Designing a minibinder against a YpeB-like protein

The site on this target, a peptidase YpeB-like protein from an unclassified Methylosinus, mixes charged side chains with small nonpolar patches across helices and strands. A binder has to cover the nonpolar surface without stranding the neighboring charges away from water or a partner. All structures and binding effects described here come from a predictive model, with none measured at the bench.

Target sequence: MGAGDAFAVEERLRREDHDVARAALERGEILPLEKILARVRESVRGDVVGVELERDRGAWIYEIKIIGPGSAMIEARVDAQTGKIVRRGD

Starting binder sequence: MSRKELLKEKALELREEVEEIVKNSDDELRKMDFLFILKKMRKVLGMDSEEVKKLEKKLFNADSDEDFEAVAEDIRKALEELIEKVMQ

Co-folded model of the target and the binder:
């Protein structure tokens, strides 16, 4: 696979993810990221160091990486529509 | 087109996207819009993971217009440095 092909695929994927996320926010299907982060900070002590937005089984999910007390890495999954922290399930 | 030319072209496009965010993004959109700029810097431009993490941390803590302008300026500088590095 050539380098140019990898660039084009990656660029398209990033553009599509961005457009989809913006549309979801504008349609009210997800909460603004600022609200999501505020809610996470109320529930989980630490510094946010990573944010990903994904579709998981039809739901929009934020995966938030946090450096907590003692430099522990904590991952929180958050329902993007409600802001509710979703525990990793079975 | 060479790998260096592709990187330069994409860095220039991202620089323009930053300006559009500064001018036009609503308060509720701009943190998300900048987050996607940073993801492209990492995934498409291959920028150093630690450099991008510093920018992400600044973005996650941004609240005021002044905070977002500072984030934009840091992104501009990082993109300009990349462009200079890849130029022949």
């Amino acid at each position: 696979m050539g380098a140019g092909d990898a660039f084009a695929v990656e660029e398209r994927l990033r553009r599509e993810d961005h457009d989809v996320a913006r549309a979801a926010l504008e349609r009210g299907e997800i909460l603004p990221l600022e609200k999501i982060l505020a809610r996470v900070r109320e529930s989980v002590r630490g510094d946010v160091v990573g944010v990903e937005l994904e579709r998981d089984r039809g739901a929009w999910i934020y995966e938030i990486k946090i450096i907590g007390p003692g430099s522990a890495m904590i991952e929180a999954r958050v329902d993007a529509q409600t802001g509710k922290i979703v525990r990793r399930g079975d | 087109m060479s790998r260096k030319e592709l990187l330069k072209e994409k860095a220039l496009e991202l620089r323009e996207e930053v300006e559009e965010i500064v001018k036009n993004s609503d308060d509720e959109l701009r943190k998300m819009d900048f987050l996607f700029i940073l993801k492209k810097m990492r995934k498409v431009l291959g920028m150093d993971s630690e450099e991008v993490k510093k920018l992400e941390k600044k973005l996650f803590n941004a609240d005021s217009d002044e905070d977002f302008e500072a984030v934009a300026e840091d992104i501009r500088k990082a993109l300009e440095e990349l462009i200079e590095k890849v130029m022949q």

This helical, 88-residue binder is the first working design. Each new design makes substitutions in the current working design and is compared with it.

1. L29Q is predicted to be neutral. In the binder's second helix, Leu29 rests against target Arg22 and Leu25. Glutamine keeps the Leu25 contact and hydrogen-bonds to target Arg22 and Glu26. Those bonds may only repay the cost of lost packing and displaced water. The working design keeps leucine.

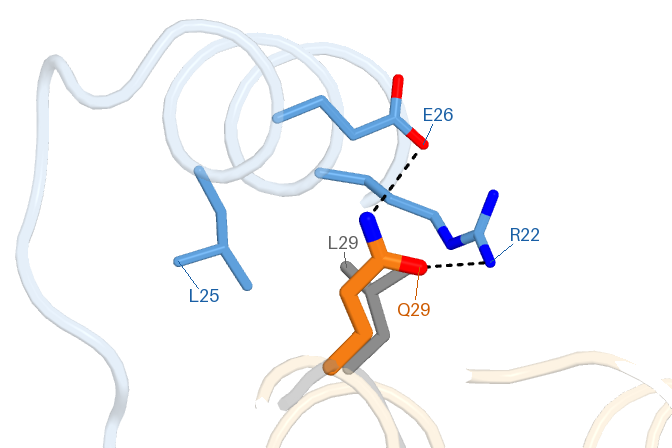
L29Q beside target Arg22, Leu25 and Glu26, with the old side chain gray, the new one orange and target residues blue. Each close-up shows one of several predicted models, with close polar atoms joined by dashes; the text counts only contacts that most of the models share.

2. L29F is predicted to be beneficial. Phenylalanine retains leucine's contacts and also reaches target Glu26, plausibly because its broad ring covers more of the helix, including the nonpolar stems of charged residues. The gain comes even as binder Arg3 leaves target Phe7 and binder Lys40 leaves target Arg14. This becomes the working design.

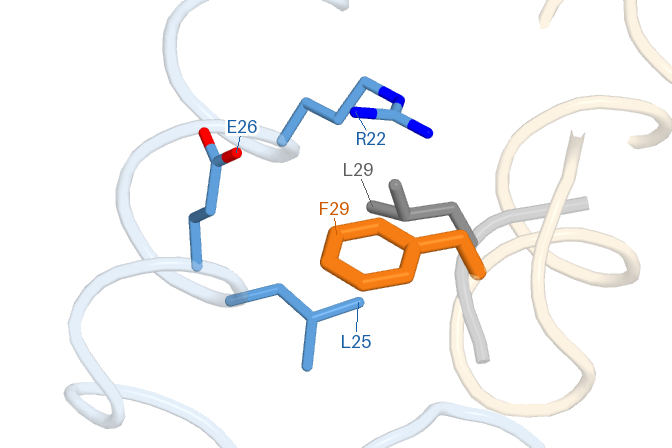
L29F with target Arg22, Leu25 and Glu26.

3. Together, F29W/D33E are predicted to be deleterious. Tryptophan touches target Leu25 and Glu26 but loses Arg22. A turn along the binder helix, Asp33 has a hydrogen bond to target His18 and a salt bridge to Arg22, whereas the longer glutamate finds no stable partner. Either loss could be responsible, and neither substitution is kept.

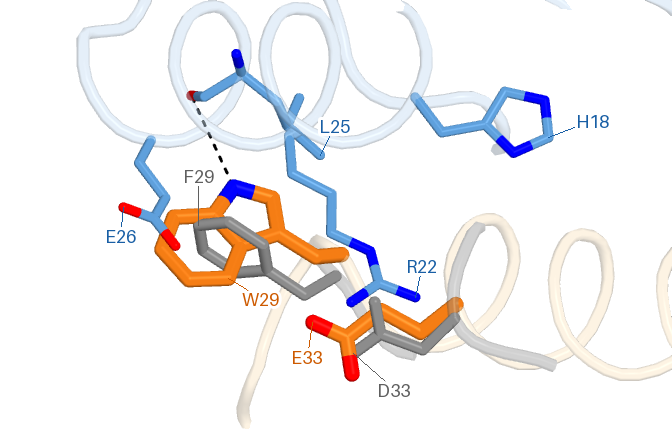
F29W/D33E with target His18, Arg22, Leu25 and Glu26.

4. The pair K31M/N61Y is predicted to be neutral. In the second helix, methionine gives up the salt bridge from Lys31 to target Glu34 but lies against Leu33 and Glu34. In the third, tyrosine replaces the hydrogen bond from Asn61 to target Arg41 with packing, and hydrogen-bonds to target Asp47 and the Val48 backbone. Gains and losses may cancel, and the working design stands.

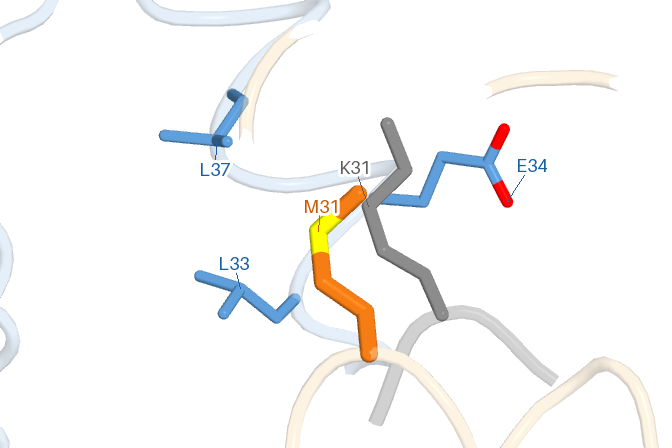
K31M with target Leu33, Glu34 and Leu37.

5. N61Y alone is predicted to be deleterious. Tyrosine again leans on target Arg41 in place of asparagine's hydrogen bond, but here it makes no bonds to Asp47 or Val48, which may leave the loss uncompensated. By inference, K31M offsets this cost in the previous design, though its effect alone is unknown. Asn61 stays.

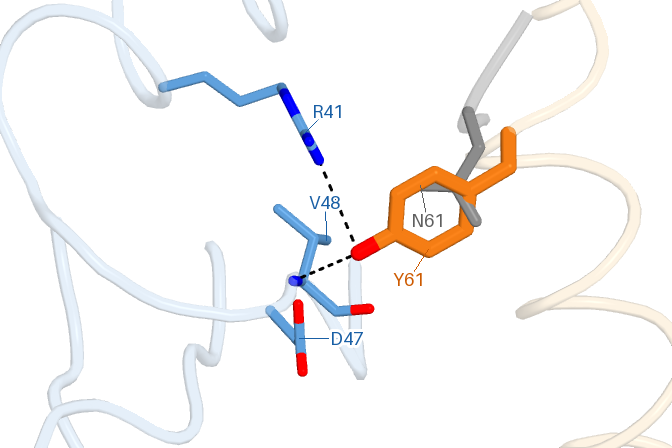
N61Y with target Arg41, Asp47 and Val48.

6. For E20D/E28D, the predicted effect is beneficial. Both substitutions shorten an acidic side chain by one carbon. Position 20, in the binder's first helix, has no lasting target contact before or after, and position 28, in the second, sits against target Pro32 either way. The contacts do not explain the gain, and neither substitution can be credited alone. Both enter the working design.

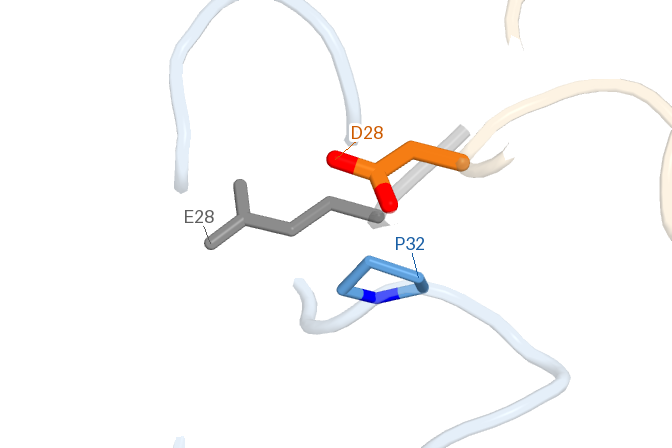
E28D beside target Pro32.

7. F29L is predicted to be strongly deleterious. Restoring leucine preserves contact with target Arg22 and Leu25 but gives up Glu26. This mirrors design 2, with a larger effect now that the two new aspartates are present, and supports the inference that the ring's wider coverage matters. Phe29 is retained.

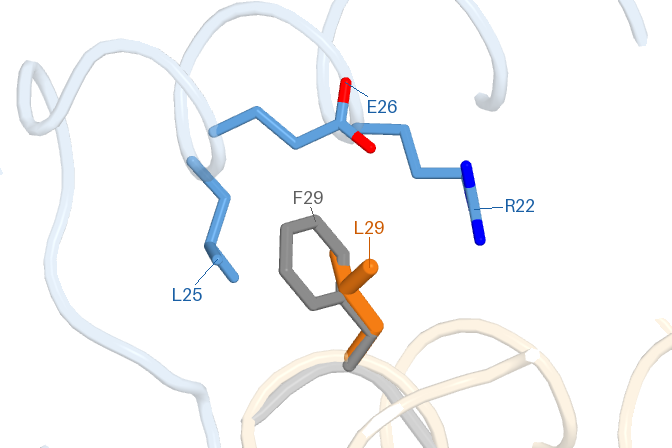
F29L with target Arg22, Leu25 and Glu26.

8. With F36S, the prediction is deleterious. Phe36, in the binder's second helix, spreads over target Asp17, His18 and Ala21, while the small, polar serine reaches only His18. Binder Asp33 also stops packing against His18. Removing the ring probably leaves this stretch of target helix poorly covered, so Phe36 stays.

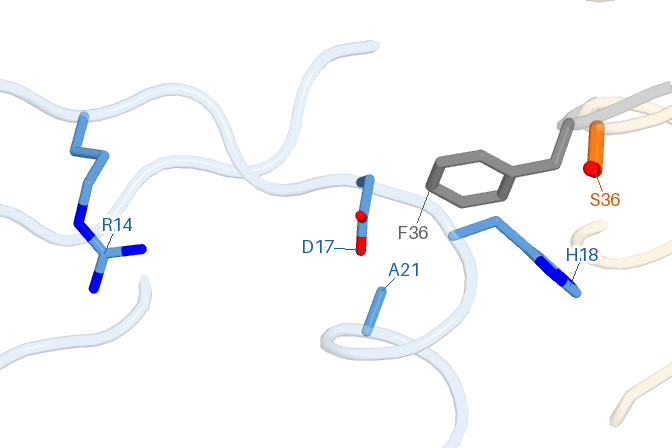
F36S with target Arg14, Asp17, His18 and Ala21.

9. E56L/F60L, both in the third helix, are predicted to be deleterious. Glu56 only grazes target Val49, and its replacement settles against Gly50. Phe60 covers target Leu37 and the strand from Val48 to Val51. Leucine there keeps the backbone hydrogen bond to target Arg41 but loses Val49 and Gly50. A flat ring may fit better over glycine, which has no side chain, although the pair does not isolate that effect. Both are discarded.

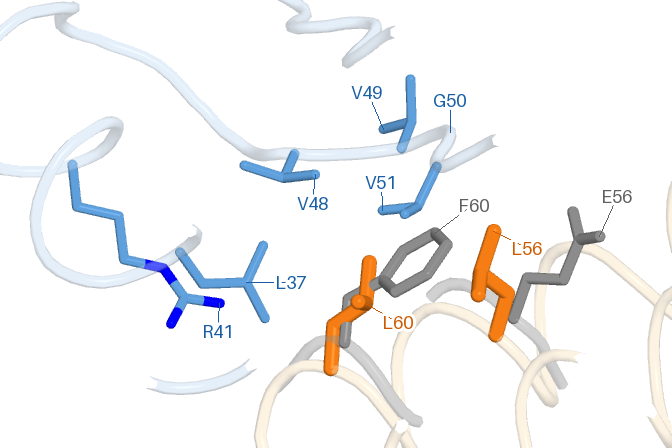
E56L/F60L with target Leu37, Arg41 and Val48 through Val51.

10. V44I is predicted to be neutral. Late in the binder's second helix, the extra carbon moves this side chain's contact from target Glu11 to Arg14. Exchanging one charged neighbor for another seems to offer a nonpolar residue little, and the working design keeps valine.

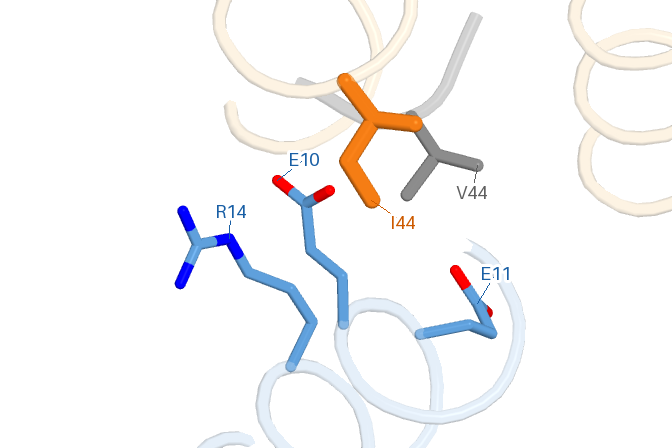
V44I with target Glu10, Glu11 and Arg14.

11. The combination D26P/V44I is also predicted to be neutral. Binder Asp26, in a loop, has no persistent target contact, and proline just brushes target Arg22. Ile44 now touches both target Glu11 and Arg14. Proline restricts the backbone and isoleucine adds surface, but together they bring no evident advantage, and neither is adopted.

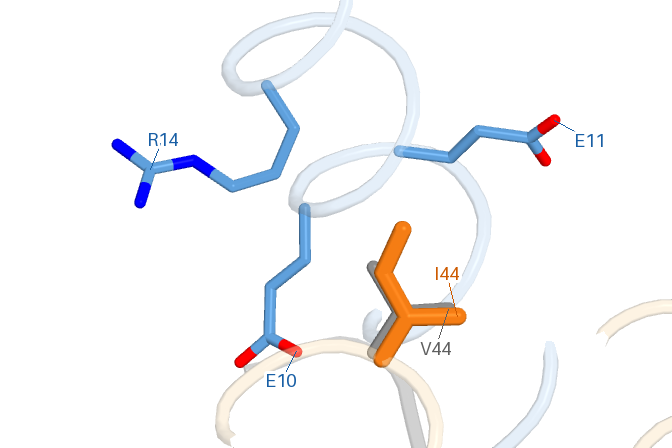
V44I, from the D26P/V44I design, with target Glu10, Glu11 and Arg14.

12. D28N is predicted to be neutral. Asparagine has nearly the shape of aspartate without its charge, and it rests on target Pro32 just as aspartate does. Negative charge therefore appears dispensable here, as expected beside a nonpolar proline ring. Asp28 remains.

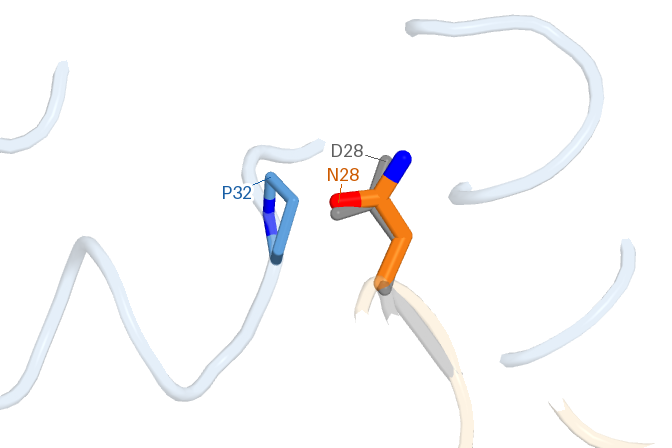
D28N beside target Pro32.

13. For M32E, the predicted effect is strongly deleterious. Met32, in the binder's second helix, lies against target Ala21 and Leu25. Glutamate abandons both and hydrogen-bonds to target Tyr62. Nearby, binder Asp33 loses its packing on target His18, and binder Phe36 loses target Asp17. A hydrogen bond is probably poor payment for placing a charge in a nonpolar patch and unsettling its neighbors. Methionine is kept.

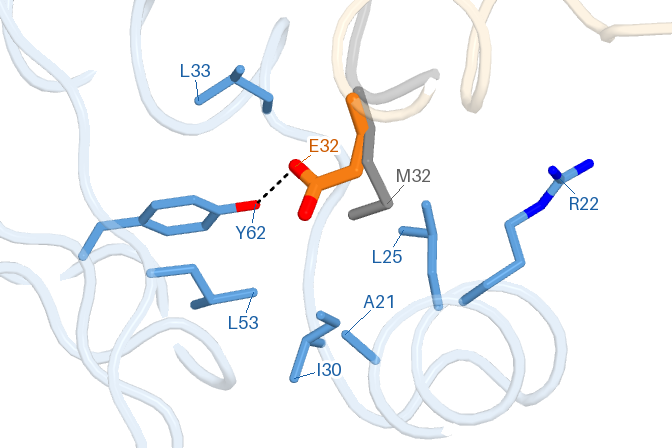
M32E with target residues including Ala21, Leu25, Leu33 and Tyr62.

14. L6V is predicted to be neutral. Leu6, in the binder's first helix, touches target Phe7, and the shorter valine no longer holds that contact. Although the pairing is hydrophobic, it seems to contribute little, perhaps because it lies at the edge of the interface. The working design is unchanged.

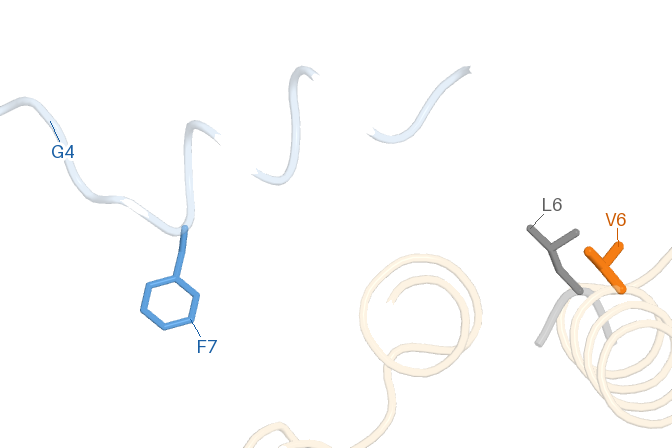
L6V with target Gly4 and Phe7.

15. Likewise, F68Y is predicted to be neutral. In the binder's fourth helix, either ring only skims target Glu34, so the added hydroxyl gains no firm partner. Binder Lys31 picks up a contact with target Leu37, without apparent benefit. Phe68 stays.

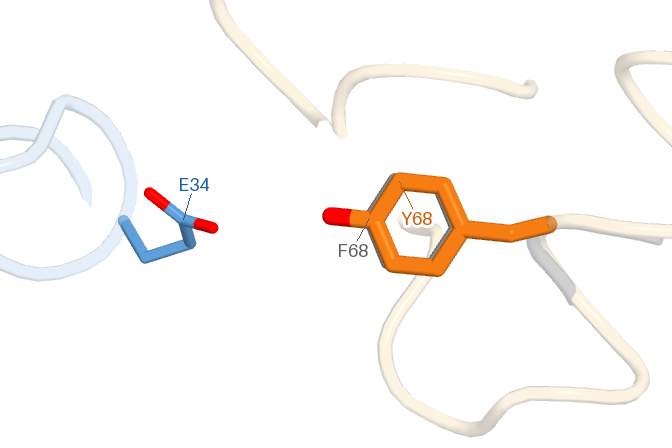
F68Y near target Glu34.

16. S25T/K43L is predicted to be strongly deleterious. Ser25, in a binder loop, lightly touches target Arg22, and threonine does not. Lys43, in the second helix, skims target Glu10 and Arg14, while leucine packs against Arg14 alone. Binder Asp33 also loses its packing on target His18. Threonine's branching might distort the loop, or lysine's charge might be missed near Glu10, but these small contact changes do not account for so large a penalty. Neither substitution is kept.

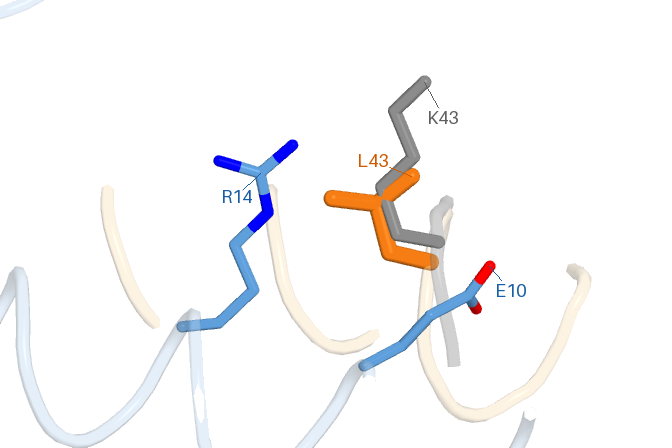
K43L with target Glu10 and Arg14.

17. The prediction for E17L/L35A is strongly deleterious. Binder position 17, in the first helix, stays clear of the target with either residue. Leu35, in the second, meets target Val51, which alanine cannot reach. Its neighbors also shift: binder Phe29 trades target Glu26 for His18 and Ala21, and binder Met32 trades Ala21 and Leu25 for Leu33. Leu35 may help seat the whole helix, though an effect of E17L on the binder's fold cannot be excluded. Both are discarded.

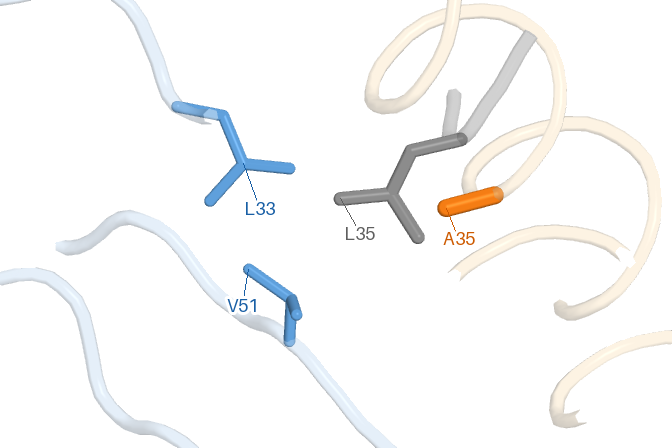
L35A with target Leu33 and Val51.

The best design overall is design 6, which carries E20D/E28D/L29F. It is predicted to bind far better than the starting binder, and its modelled interface is a confident one.

Final binder sequence: MSRKELLKEKALELREEVEDIVKNSDDDFRKMDFLFILKKMRKVLGMDSEEVKKLEKKLFNADSDEDFEAVAEDIRKALEELIEKVMQ

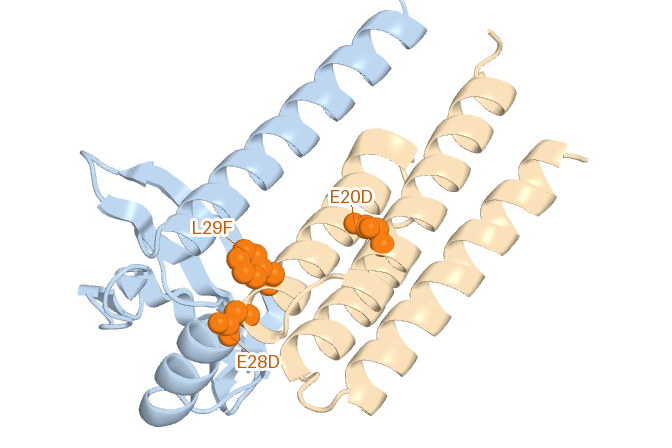
The final complex, with the target pale blue, the binder pale orange and side chains that differ from the start as orange spheres.

For this target, the predictions favor a binder whose second helix presents broad nonpolar side chains to the target helix running through His18 and Leu25. The clearest evidence is for Phe29 over target Arg22, Leu25 and Glu26, Met32 over Ala21 and Leu25, and Phe36 over Asp17, His18 and Ala21. On the target strand, binder Leu35 against Val51 and binder Phe60 across Val48 to Val51 also appear important, though each is changed only as part of a pair.

Around this core, the predictions favor short polar residues with well-placed partners: binder Asn61 at target Arg41 and, less certainly, binder Asp33 between target His18 and Arg22. Binder Lys39 bonds to target Glu52 and the Val51 backbone, but its contribution is untested. Aspartates at binder positions 20 and 28 are favored as a pair, with asparagine serving as well at 28, while positions 6, 44 and 68 tolerate conservative changes.

The changes to avoid, according to the predictions, are an acidic residue at binder position 32, smaller side chains in place of the rings at 29 and 36, N61Y on its own, and the pair S25T/K43L. New hydrogen bonds that come at the expense of nonpolar packing bring no predicted gain at positions 29 or 32.